# An antibody Fv against Hepatospora eriocheir RL22

The starting design was an antibody Fv that sat across a helix and its adjoining loop on RL22 from Hepatospora eriocheir. All structures and outcomes here came from computational prediction, with no assay behind them.

Target sequence, possibly a single domain: MSNSEVLNQNDERTFTVNFKNQVEDGLITSQSLIDFLKDKVKIRNRKEVAMNEIAYVDNETGINIVTKRENLHKQNLKKYLQRFLKTKGYGQFCRVSGDGSDLIEFQYRNVQQEETNEQ

Starting design: VH: QVQLVQSGGEVKKPGASVKVSCKASGYTFTKSTISWVRQAPGQGLEWMGWINTDDGSAKYAQKVQGRVSMTIDTHTSTANMELRSLRSDDTAVYYCAKRDIEEGLTGRPGGSEVWGQGTTVTVSS VL: DVVMTQSPLSLPVTLGQPASISCRSSQSLVNSDGDRKLSWFQQRPGQSPRRLIYKGSNRDSGVPDRFSGSGSGTDFTLKISRVEAEDVGVYYCMQTVQSPYTFGGGTKVEIK

Computed backbone of the complex, before any changes:
């Protein structure tokens, strides 16, 4: 029985983490983040449970994270992602952002960057 | 002073492999991205890929995917590029270049990109 | 792939006169952060490439202020305000908005 057969449609949650700009800037690969999450994420304080119940999918500009709703909450996932950025030494210029949906993005710090060189 | 020194030129036969090394000095090796770019005789520049020197993760140009491997050795501050299954159209000067990871981000000084001297690889029967 | 088209292919100039090199891309080089992912490189005869400009208009450290970059979207320009003998070489634009990163075909600058 595969993880997808256990995770029926009503129980399943997919988070999308986008970091295209960081890939194109040479900071992050999807595989690097996947490796980190496989090594760090726990369910019920058990890493082996997380390895069996969470699927990580490379989507070229980021990753998808597929698991049961009770296994992983957005707030906890954001904490793991913030830890990843800090571990890489990127914490001071890159942050984890989300809008309340299952979409999470890495963003460079400072709102002015997104307003495109108005100075 | 920041410097990238590459390994010497090589002559190879089709089907062989070549490994080009790029030794860095004068800066913190693990806080950069090393790009590999080649230039065939009389031609322009072609990007081959980059490697992040913190974790060794790499992204390759699709054209060379499957034939190229980029690695790092942090003890020697060296980036390596191996190109396998060589063809005559792989004849080129191969360059490494480094860019600081924080280059041009908000609140950071503007960067400086440093290039190695180039390594000539000739593939002939 | 993003196609980068430079013009002119050859640019003979008189010492002390301005020079202008055009780079046009097949798609916008502005990323979702609003950054222009366009760089300019100089390759003097027999030497490695040297980056002059990044993010459309920022000069690299040690690049003389006679070099300037401008443009946005799909059209970018490198200008040399007063050409000097040391400026002879081939100039390339390069985009990093989308892998594979691609260079223009080059513009050869030479003294008349």
């Amino acid at each position: 029985m595969s993880n997808s057969e256990v995770l029926n449609q009503n129980d399943e949650r997919t988070f999308t983490v986008n970091f295209k700009n960081q890939v194109e800037d040479g900071l992050i690969t999807s595989q690097s983040l996947i490796d980190f999450l496989k090594d760090k994420v726990k369910i019920r304080n058990r890493k082996e449970v997380a390895m069996n119940e969470i699927a990580y999918v490379d989507n070229e500009t980021g990753i998808n994270i597929v698991t049961k709703r009770e296994n992983l909450h957005k707030q906890n996932l954001k904490k793991y992602l913030q830890r990843f950025l800090k571990t890489k030494g990127y914490g001071q210029f890159c942050r984890v952002s989300g809008d309340g949906s299952d979409l999470i993005e890495f963003q460079y710090r400072n709102v002015q960057q997104e307003e495109t060189n108005e100075q | 002073q920041v410097q990238l020194v590459q390994s010497g030129g090589e002559v190879k036969k089709p089907g062989a492999s070549v490994k080009v090394s790029c030794k860095a000095s004068g800066y913190t090796f693990t806080k950069s991205t090393i790009s590999w770019v080649r230039q065939a005789p009389g031609q322009g520049l072609e990007w081959m890929g980059w490697i992040n020197t913190d974790d060794g993760s790499a992204k390759y140009a699709q054209k060379v995917q499957g034939r190229v491997s980029m690695t790092i050795d942090t003890h020697t501050s060296t980036a390596n590029m191996e190109l396998r299954s060589l063809r005559s159209d792989d004849t080129a000067v191969y360059y490494c270049a480094k860019r600081d990871i924080e280059e041009g981000l908000t609140g950071r000084p503007g960067g400086s990109e440093v290039w190695g001297q180039g390594t000539t690889v000739t593939v002939s029967s | 792939d993003v196609v980068m088209t430079q013009s002119p292919l050859s640019l003979p100039v008189t010492l002390g006169q301005p020079a202008s090199i055009s780079c046009r891309s097949s798609q916008s080089l502005v990323n979702s952060d609003g950054d222009r992912k366009l760089s300019w490189f100089q390759q003097r005869p027999g030497q490695s490439p040297r980056r002059l400009i990044y993010k459309g208009s920022n000069r690299d450290s040690g690049v003389p202020d006679r070099f300037s970059g401008s443009g946005s979207g799909t059209d970018f320009t490198l200008k040399i305000s007063r050409v000097e003998a040391e400026d002879v070489g081939v100039y390339y634009c390069m985009q990093t908005v989308q892998s594979p990163y691609t260079f223009g075909g080059g513009t050869k600058v030479e003294i008349k």

Numbering is sequential along each chain. Binder residues are labelled VH or VL, and unlabelled residues belong to the target.

VL faced the helical stretch from K20 to D25. There VL S32 and VL D33 hydrogen-bonded to N21, VL Y101 to E24, and VL K37 formed a salt bridge with D25. CDR-H2 covered the loop from G26 to T29, with VH D54 and VH D55 reaching K88. CDR-H3 lay over a hydrophobic patch of L27, Y90, F93 and Y108.

Each round mutated the best design so far, called the parent sequence.

## The K88 edge and the light-chain contacts

In round 1, VH D55Q/I101T was predicted to weaken binding greatly relative to the parent sequence. The CDR-H2 glutamine kept the hydrogen bond to target S32 and added bonds to Y90 and the L27 backbone, but could not form a salt bridge with K88. In CDR-H3, the smaller threonine kept L27 and lost Y90. Extra hydrogen bonds apparently did not repay the lost charge or hydrophobic cover.

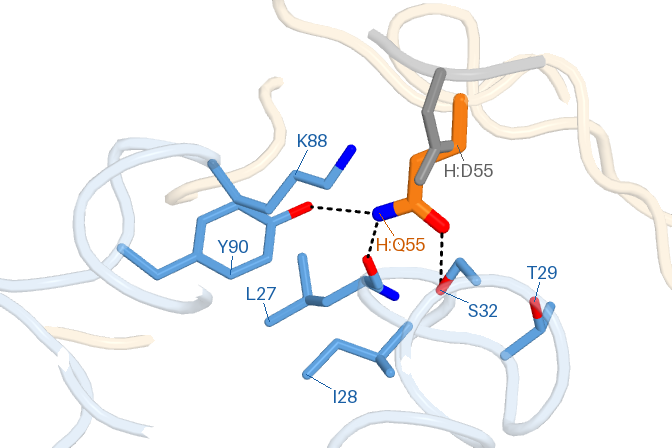
VH D55Q near target L27, S32, K88 and Y90, with the old side chain gray, the new one orange and target residues blue. Only one of the repeated predictions is pictured each time, with dashes for its possible hydrogen bonds; a bond that most other predictions lack is treated as absent in the text.

Predicted binding after round 2, VL S32D/G34P, was weaker. The CDR-L1 aspartate lost the serine's hydrogen bond to N21, and VH D55 lost its bond to target S32. VL position 34 made no lasting contact either way, though proline may have constrained the loop.

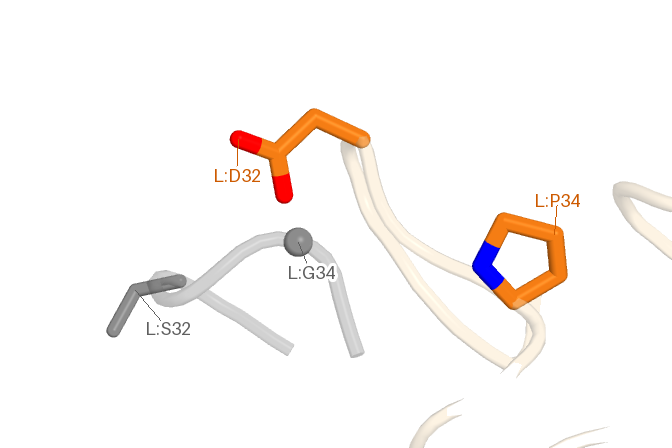
VL S32D/G34P, with the old binder laid onto the new pose and no target residue close enough to draw.

With VH T106S and VL Y101I in place in round 3, the binder was predicted to outperform the parent sequence, and both were carried forward. Neither new residue held a steady contact, and CDR-L3 gave up the tyrosine's bonds to E24. Elsewhere, VH W50 and VL D33 gained hydrogen bonds to the backbones of V23 and Y108 respectively, while VH L105 lost its contacts with F93 and Y108. These exchanges did not clearly explain the gain.

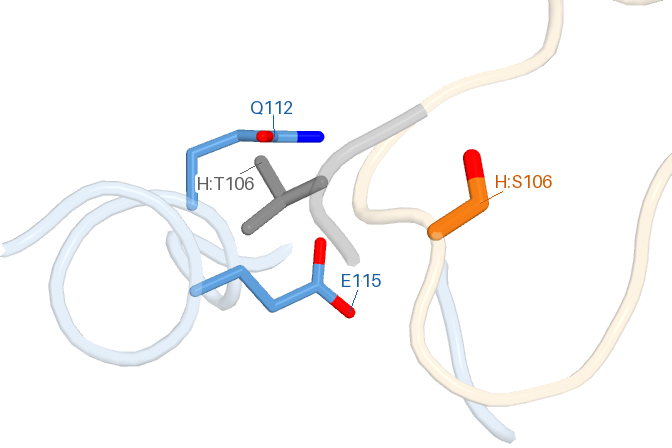
VH T106S near target Q112 and E115, with the old binder laid onto the new pose.

## CDR-H3 and the loop from G26 to T29

The modeled complex in round 4 suggested that VH G107V with VL S32D loosened binding. Valine lost the glycine's faint contact with F93, the aspartate only grazed N21, and both newly gained backbone bonds disappeared. VL S32D had now featured in two setbacks, suggesting that N21 preferred the small neutral hydroxyl.

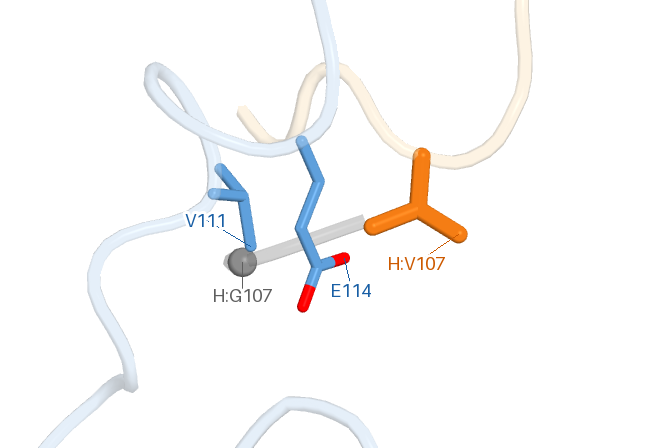
VH G107V near target V111 and E114, with the old binder laid onto the new pose.

With VH T33N/S57T/K59F/G107W, in round 5, the binder was expected to grip far worse. The original residues had touched G26, T29, V23 and, faintly, F93. The variant could not be placed reliably, so crowding by the larger side chains was only a possibility.

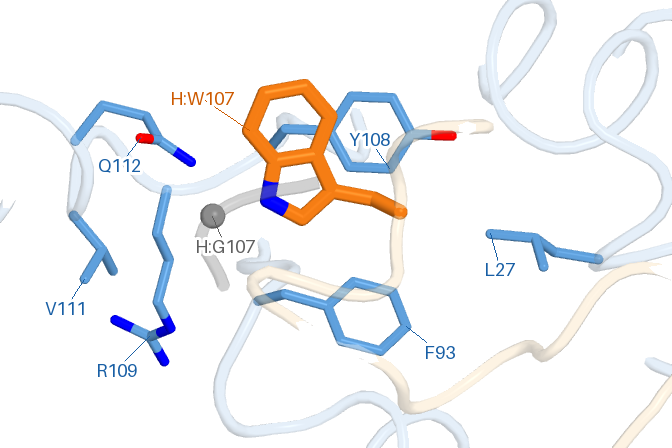
VH G107W laid onto the earlier design's pose, near target L27, F93, Y108 and V111.

The VH N52L/S106R variant of round 6 was predicted to bind better, and it became the parent sequence. Leucine exchanged hydrogen bonds to Y90 and the G26 and L27 backbones for packing against L27 and I28. Arginine lay against F93, which the serine had not reached. The Fv shifted, letting VH S57 bond to target S32, VH E102 reach F93 and VH L105 reach L27. Better cover of the hydrophobic surface was a plausible cause, though neither mutation was tested alone.

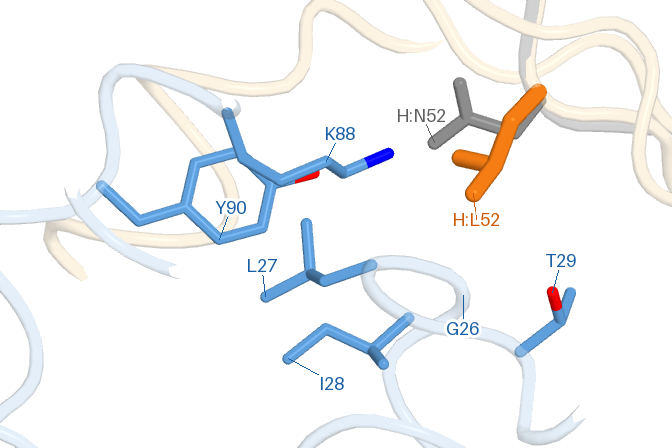
VH N52L beside target G26, L27, I28 and Y90.

## CDR-H2 and the acidic pair E24 and D25

In round 7, VH D55Q/K59M was predicted to weaken binding severely. It removed the carboxylate that served K88 and target S32, along with the lysine resting against V23. No dependable arrangement emerged, but the result echoed the earlier loss with glutamine at VH position 55.

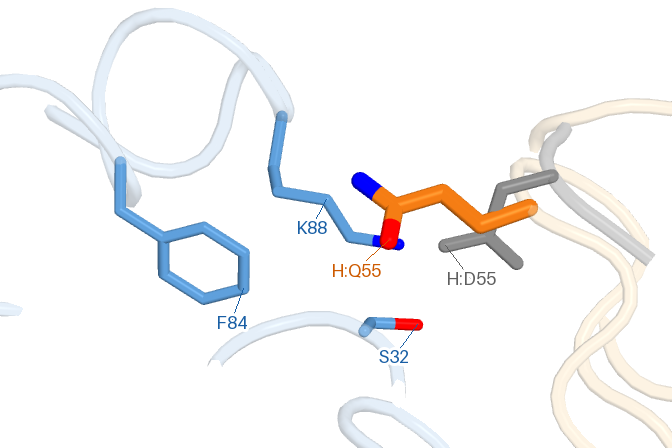
VH D55Q laid onto the earlier design's pose, near target S32, F84 and K88.

Computed binding after round 8, VL R36K/I101Y, was about the same, and the parent sequence stayed. VL position 36 remained off the target. The restored tyrosine bonded to and leaned against E24, but CDR-L3 neighbors VL Q98 and VL S99 lost bonds to K20 and E24, perhaps cancelling the benefit.

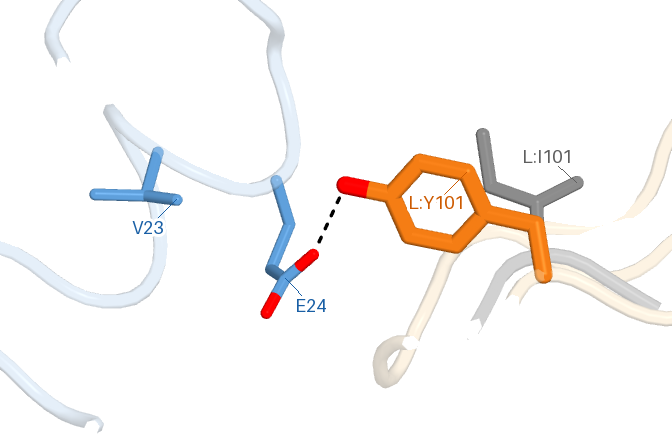
VL I101Y beside target V23 and E24.

With VH R106E and VL K37Y in place in round 9, the binder was predicted to fall far short of the parent sequence. Glutamate left F93 for V111, and tyrosine touched D25 without the lysine's salt bridge. As the Fv moved, VL K55 took over that bridge, but VH L105 lost L27 and Y90. Removing positive charge probably suited this acid-bordered site poorly.

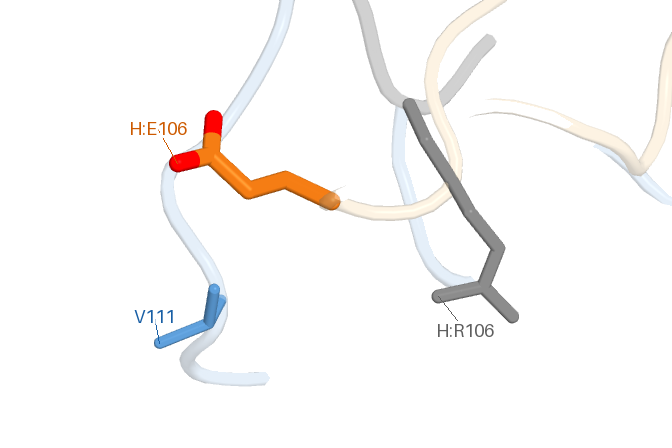
VH R106E near target V111, with the old binder laid onto the new pose.

## CDR-L1 and the heavy-chain contacts

The round 10 model suggested that VH D55A with VL D33F loosened binding greatly. Alanine lost the K88 salt bridge and only brushed target S32, while phenylalanine traded the N21 hydrogen bond for contact with Y108. The Fv shifted, and VH S57 also lost target S32. The missing VH carboxylate was again a suspect.

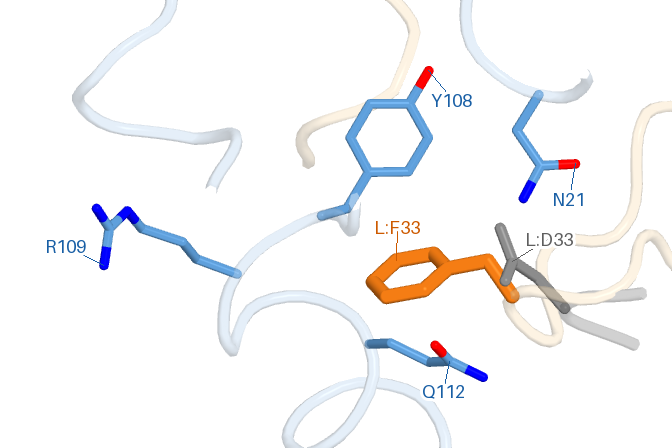
VL D33F near target N21, Y108, R109 and Q112.

With VH W50Y and VL N31T, in round 11, the predicted grip was about the same, and neither was kept. Tyrosine preserved the aromatic cover of G26 and T29 and bonded to the V23 backbone. Threonine sat closer against N21 than asparagine had. A shift that drew VH L105 off L27 and Y90 may have offset these gains.

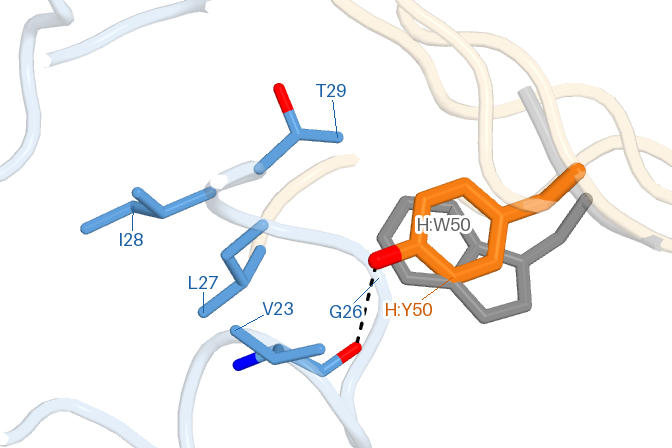
VH W50Y beside target V23, G26 and T29.

Round 12's variant, VH R99S/E103F/L105S with VL N31H, was predicted to bind far worse. VH S99 lost the arginine's bond to the D25 backbone, and VH S105 abandoned L27, Y90 and F93. Previously uninvolved VH position 103 now met F93 and Y108, and the histidine bonded to N21, although VL S32 no longer did. In the shifted complex, the new phenylalanine apparently could not make up for these losses.

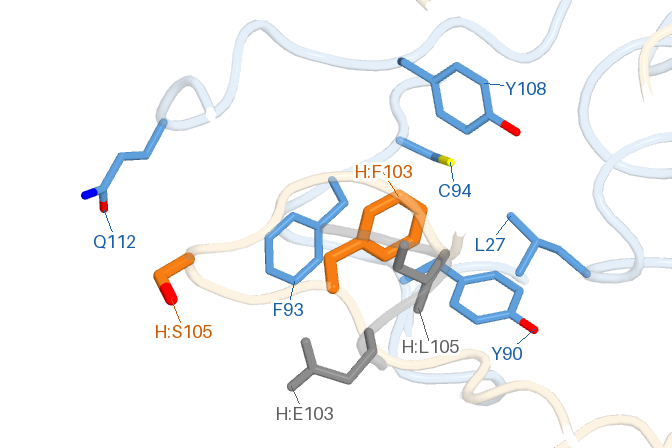
VH L105S/E103F near target L27, Y90, F93 and Y108, with the old binder laid onto the new pose.

## The hydrophobic patch and its margins

In round 13, VH L105D with VL V97I was predicted to weaken binding. VL position 97 kept its bond to K20, which ran through the binder's backbone. The aspartate withdrew from the hydrophobic patch, as expected of a charged group, and VH R106 lost F93. VH P109 moved onto L27, F93 and Y108, perhaps softening the loss.

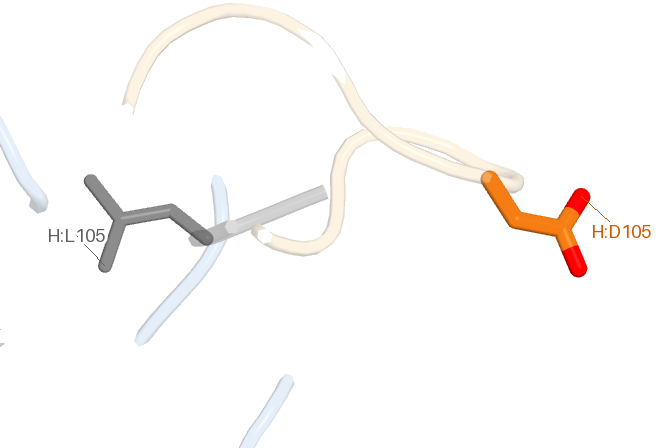
VH L105D, with the old binder laid onto the new pose and no target residue close enough to draw.

Predicted binding after round 14, VH D55A with VL N31G, was much weaker, and the complex could not be modeled with confidence. The VL asparagine had only skimmed N21, so losing the aspartate's bonds to K88 and target S32 seemed the likelier cause.

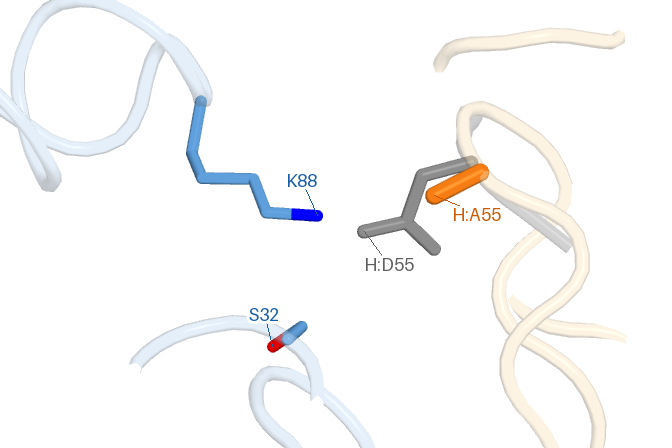
VH D55A near target S32 and K88.

With VH R99Y and VL D33M in place in round 15, the binder was predicted to roughly match the parent sequence, which was retained. Tyrosine lost the D25 backbone bond, and methionine left N21 to lie against Y108 and V111. Both polar contacts therefore looked replaceable, pointing to the accompanying mutations in rounds 10 and 12.

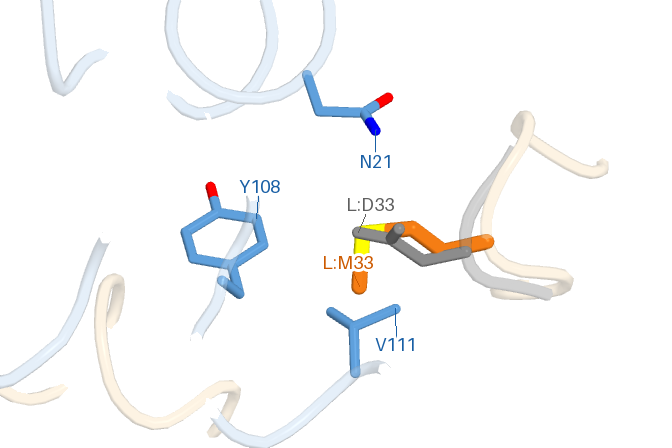
VL D33M near target N21, Y108 and V111.

The round 16 model suggested that VH D54P/K59Y/L105T with VL S99P loosened binding drastically. The replaced residues had contacted K88, V23, the hydrophobic patch and E24, respectively. Proline could supply neither a charge nor a backbone NH, but without a trustworthy placement the loss could not be apportioned.

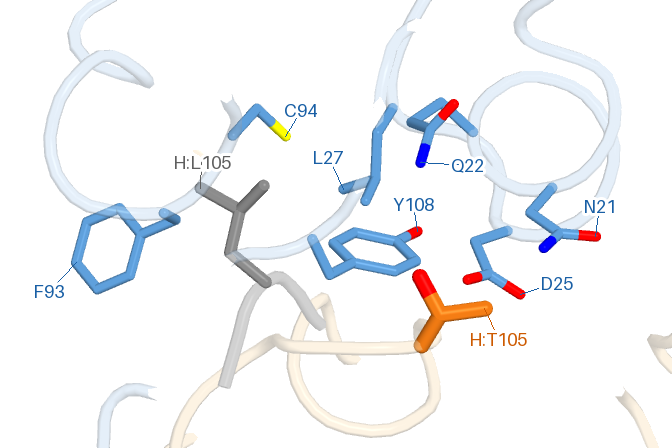
VH L105T laid onto the earlier design's pose, near target D25, L27, F93 and Y108.

With VH G104F/P109R and VL R36K/I101Y, in round 17, the binder was predicted to grip better, and all were kept. Phenylalanine settled against D25 and L27, where glycine had only grazed L27. VL Y101 regained E24, and VH K31 gained a bond to the K88 backbone. VH position 109 and VL position 36 stayed off the target. Since the VL pair had been neutral in round 8, the gain probably came from the VH pair, most plausibly the phenylalanine.

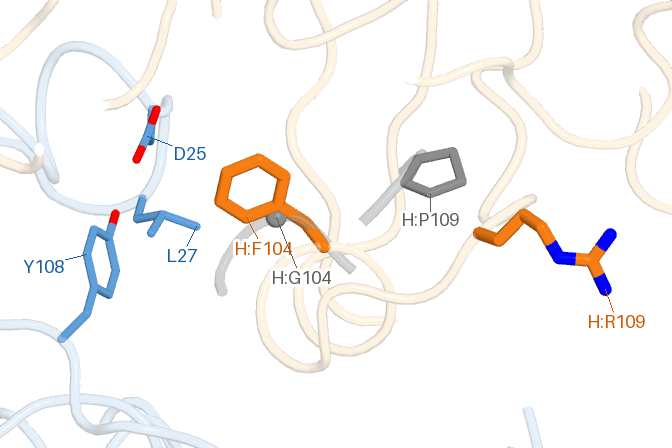
VH G104F/P109R near target D25, L27 and Y108.

## The resulting Fv and what RL22 wants

The round 17 design was the best overall, with a confidently modeled interface and far better predicted binding than the start. It carried VH N52L/G104F/T106R/P109R and VL R36K, with VL Y101 restored.

Final design: VH: QVQLVQSGGEVKKPGASVKVSCKASGYTFTKSTISWVRQAPGQGLEWMGWILTDDGSAKYAQKVQGRVSMTIDTHTSTANMELRSLRSDDTAVYYCAKRDIEEFLRGRRGGSEVWGQGTTVTVSS VL: DVVMTQSPLSLPVTLGQPASISCRSSQSLVNSDGDKKLSWFQQRPGQSPRRLIYKGSNRDSGVPDRFSGSGSGTDFTLKISRVEAEDVGVYYCMQTVQSPYTFGGGTKVEIK

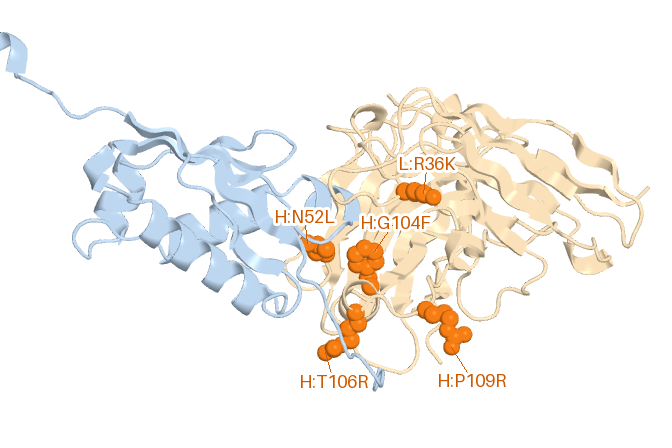
The whole final complex, with the target pale blue, the binder pale orange and side chains that differ from the start as orange spheres.

The predictions favored hydrophobic cover around L27, Y90 and F93, supplied by VH L52, VH I101, VH F104 and VH L105. Beside these, VH R106 lay against F93 and paired with E114. An aromatic residue at VH position 50 suited G26 and T29, with tryptophan or tyrosine apparently acceptable.

Around that core, they favored acids at VH positions 54 and 55 facing K88, a lysine at VL position 37 facing D25, and VL S32 bonded to N21. VH R99, VL D33 and VL Y101 appeared more negotiable.

The clearest things to avoid were removing VH D55, putting a polar residue at VH position 105, and introducing VL S32D. Replacing VH K59 or enlarging VH G107 also fared poorly each time. All of these came with other mutations, so they are inferences from recurring predicted outcomes.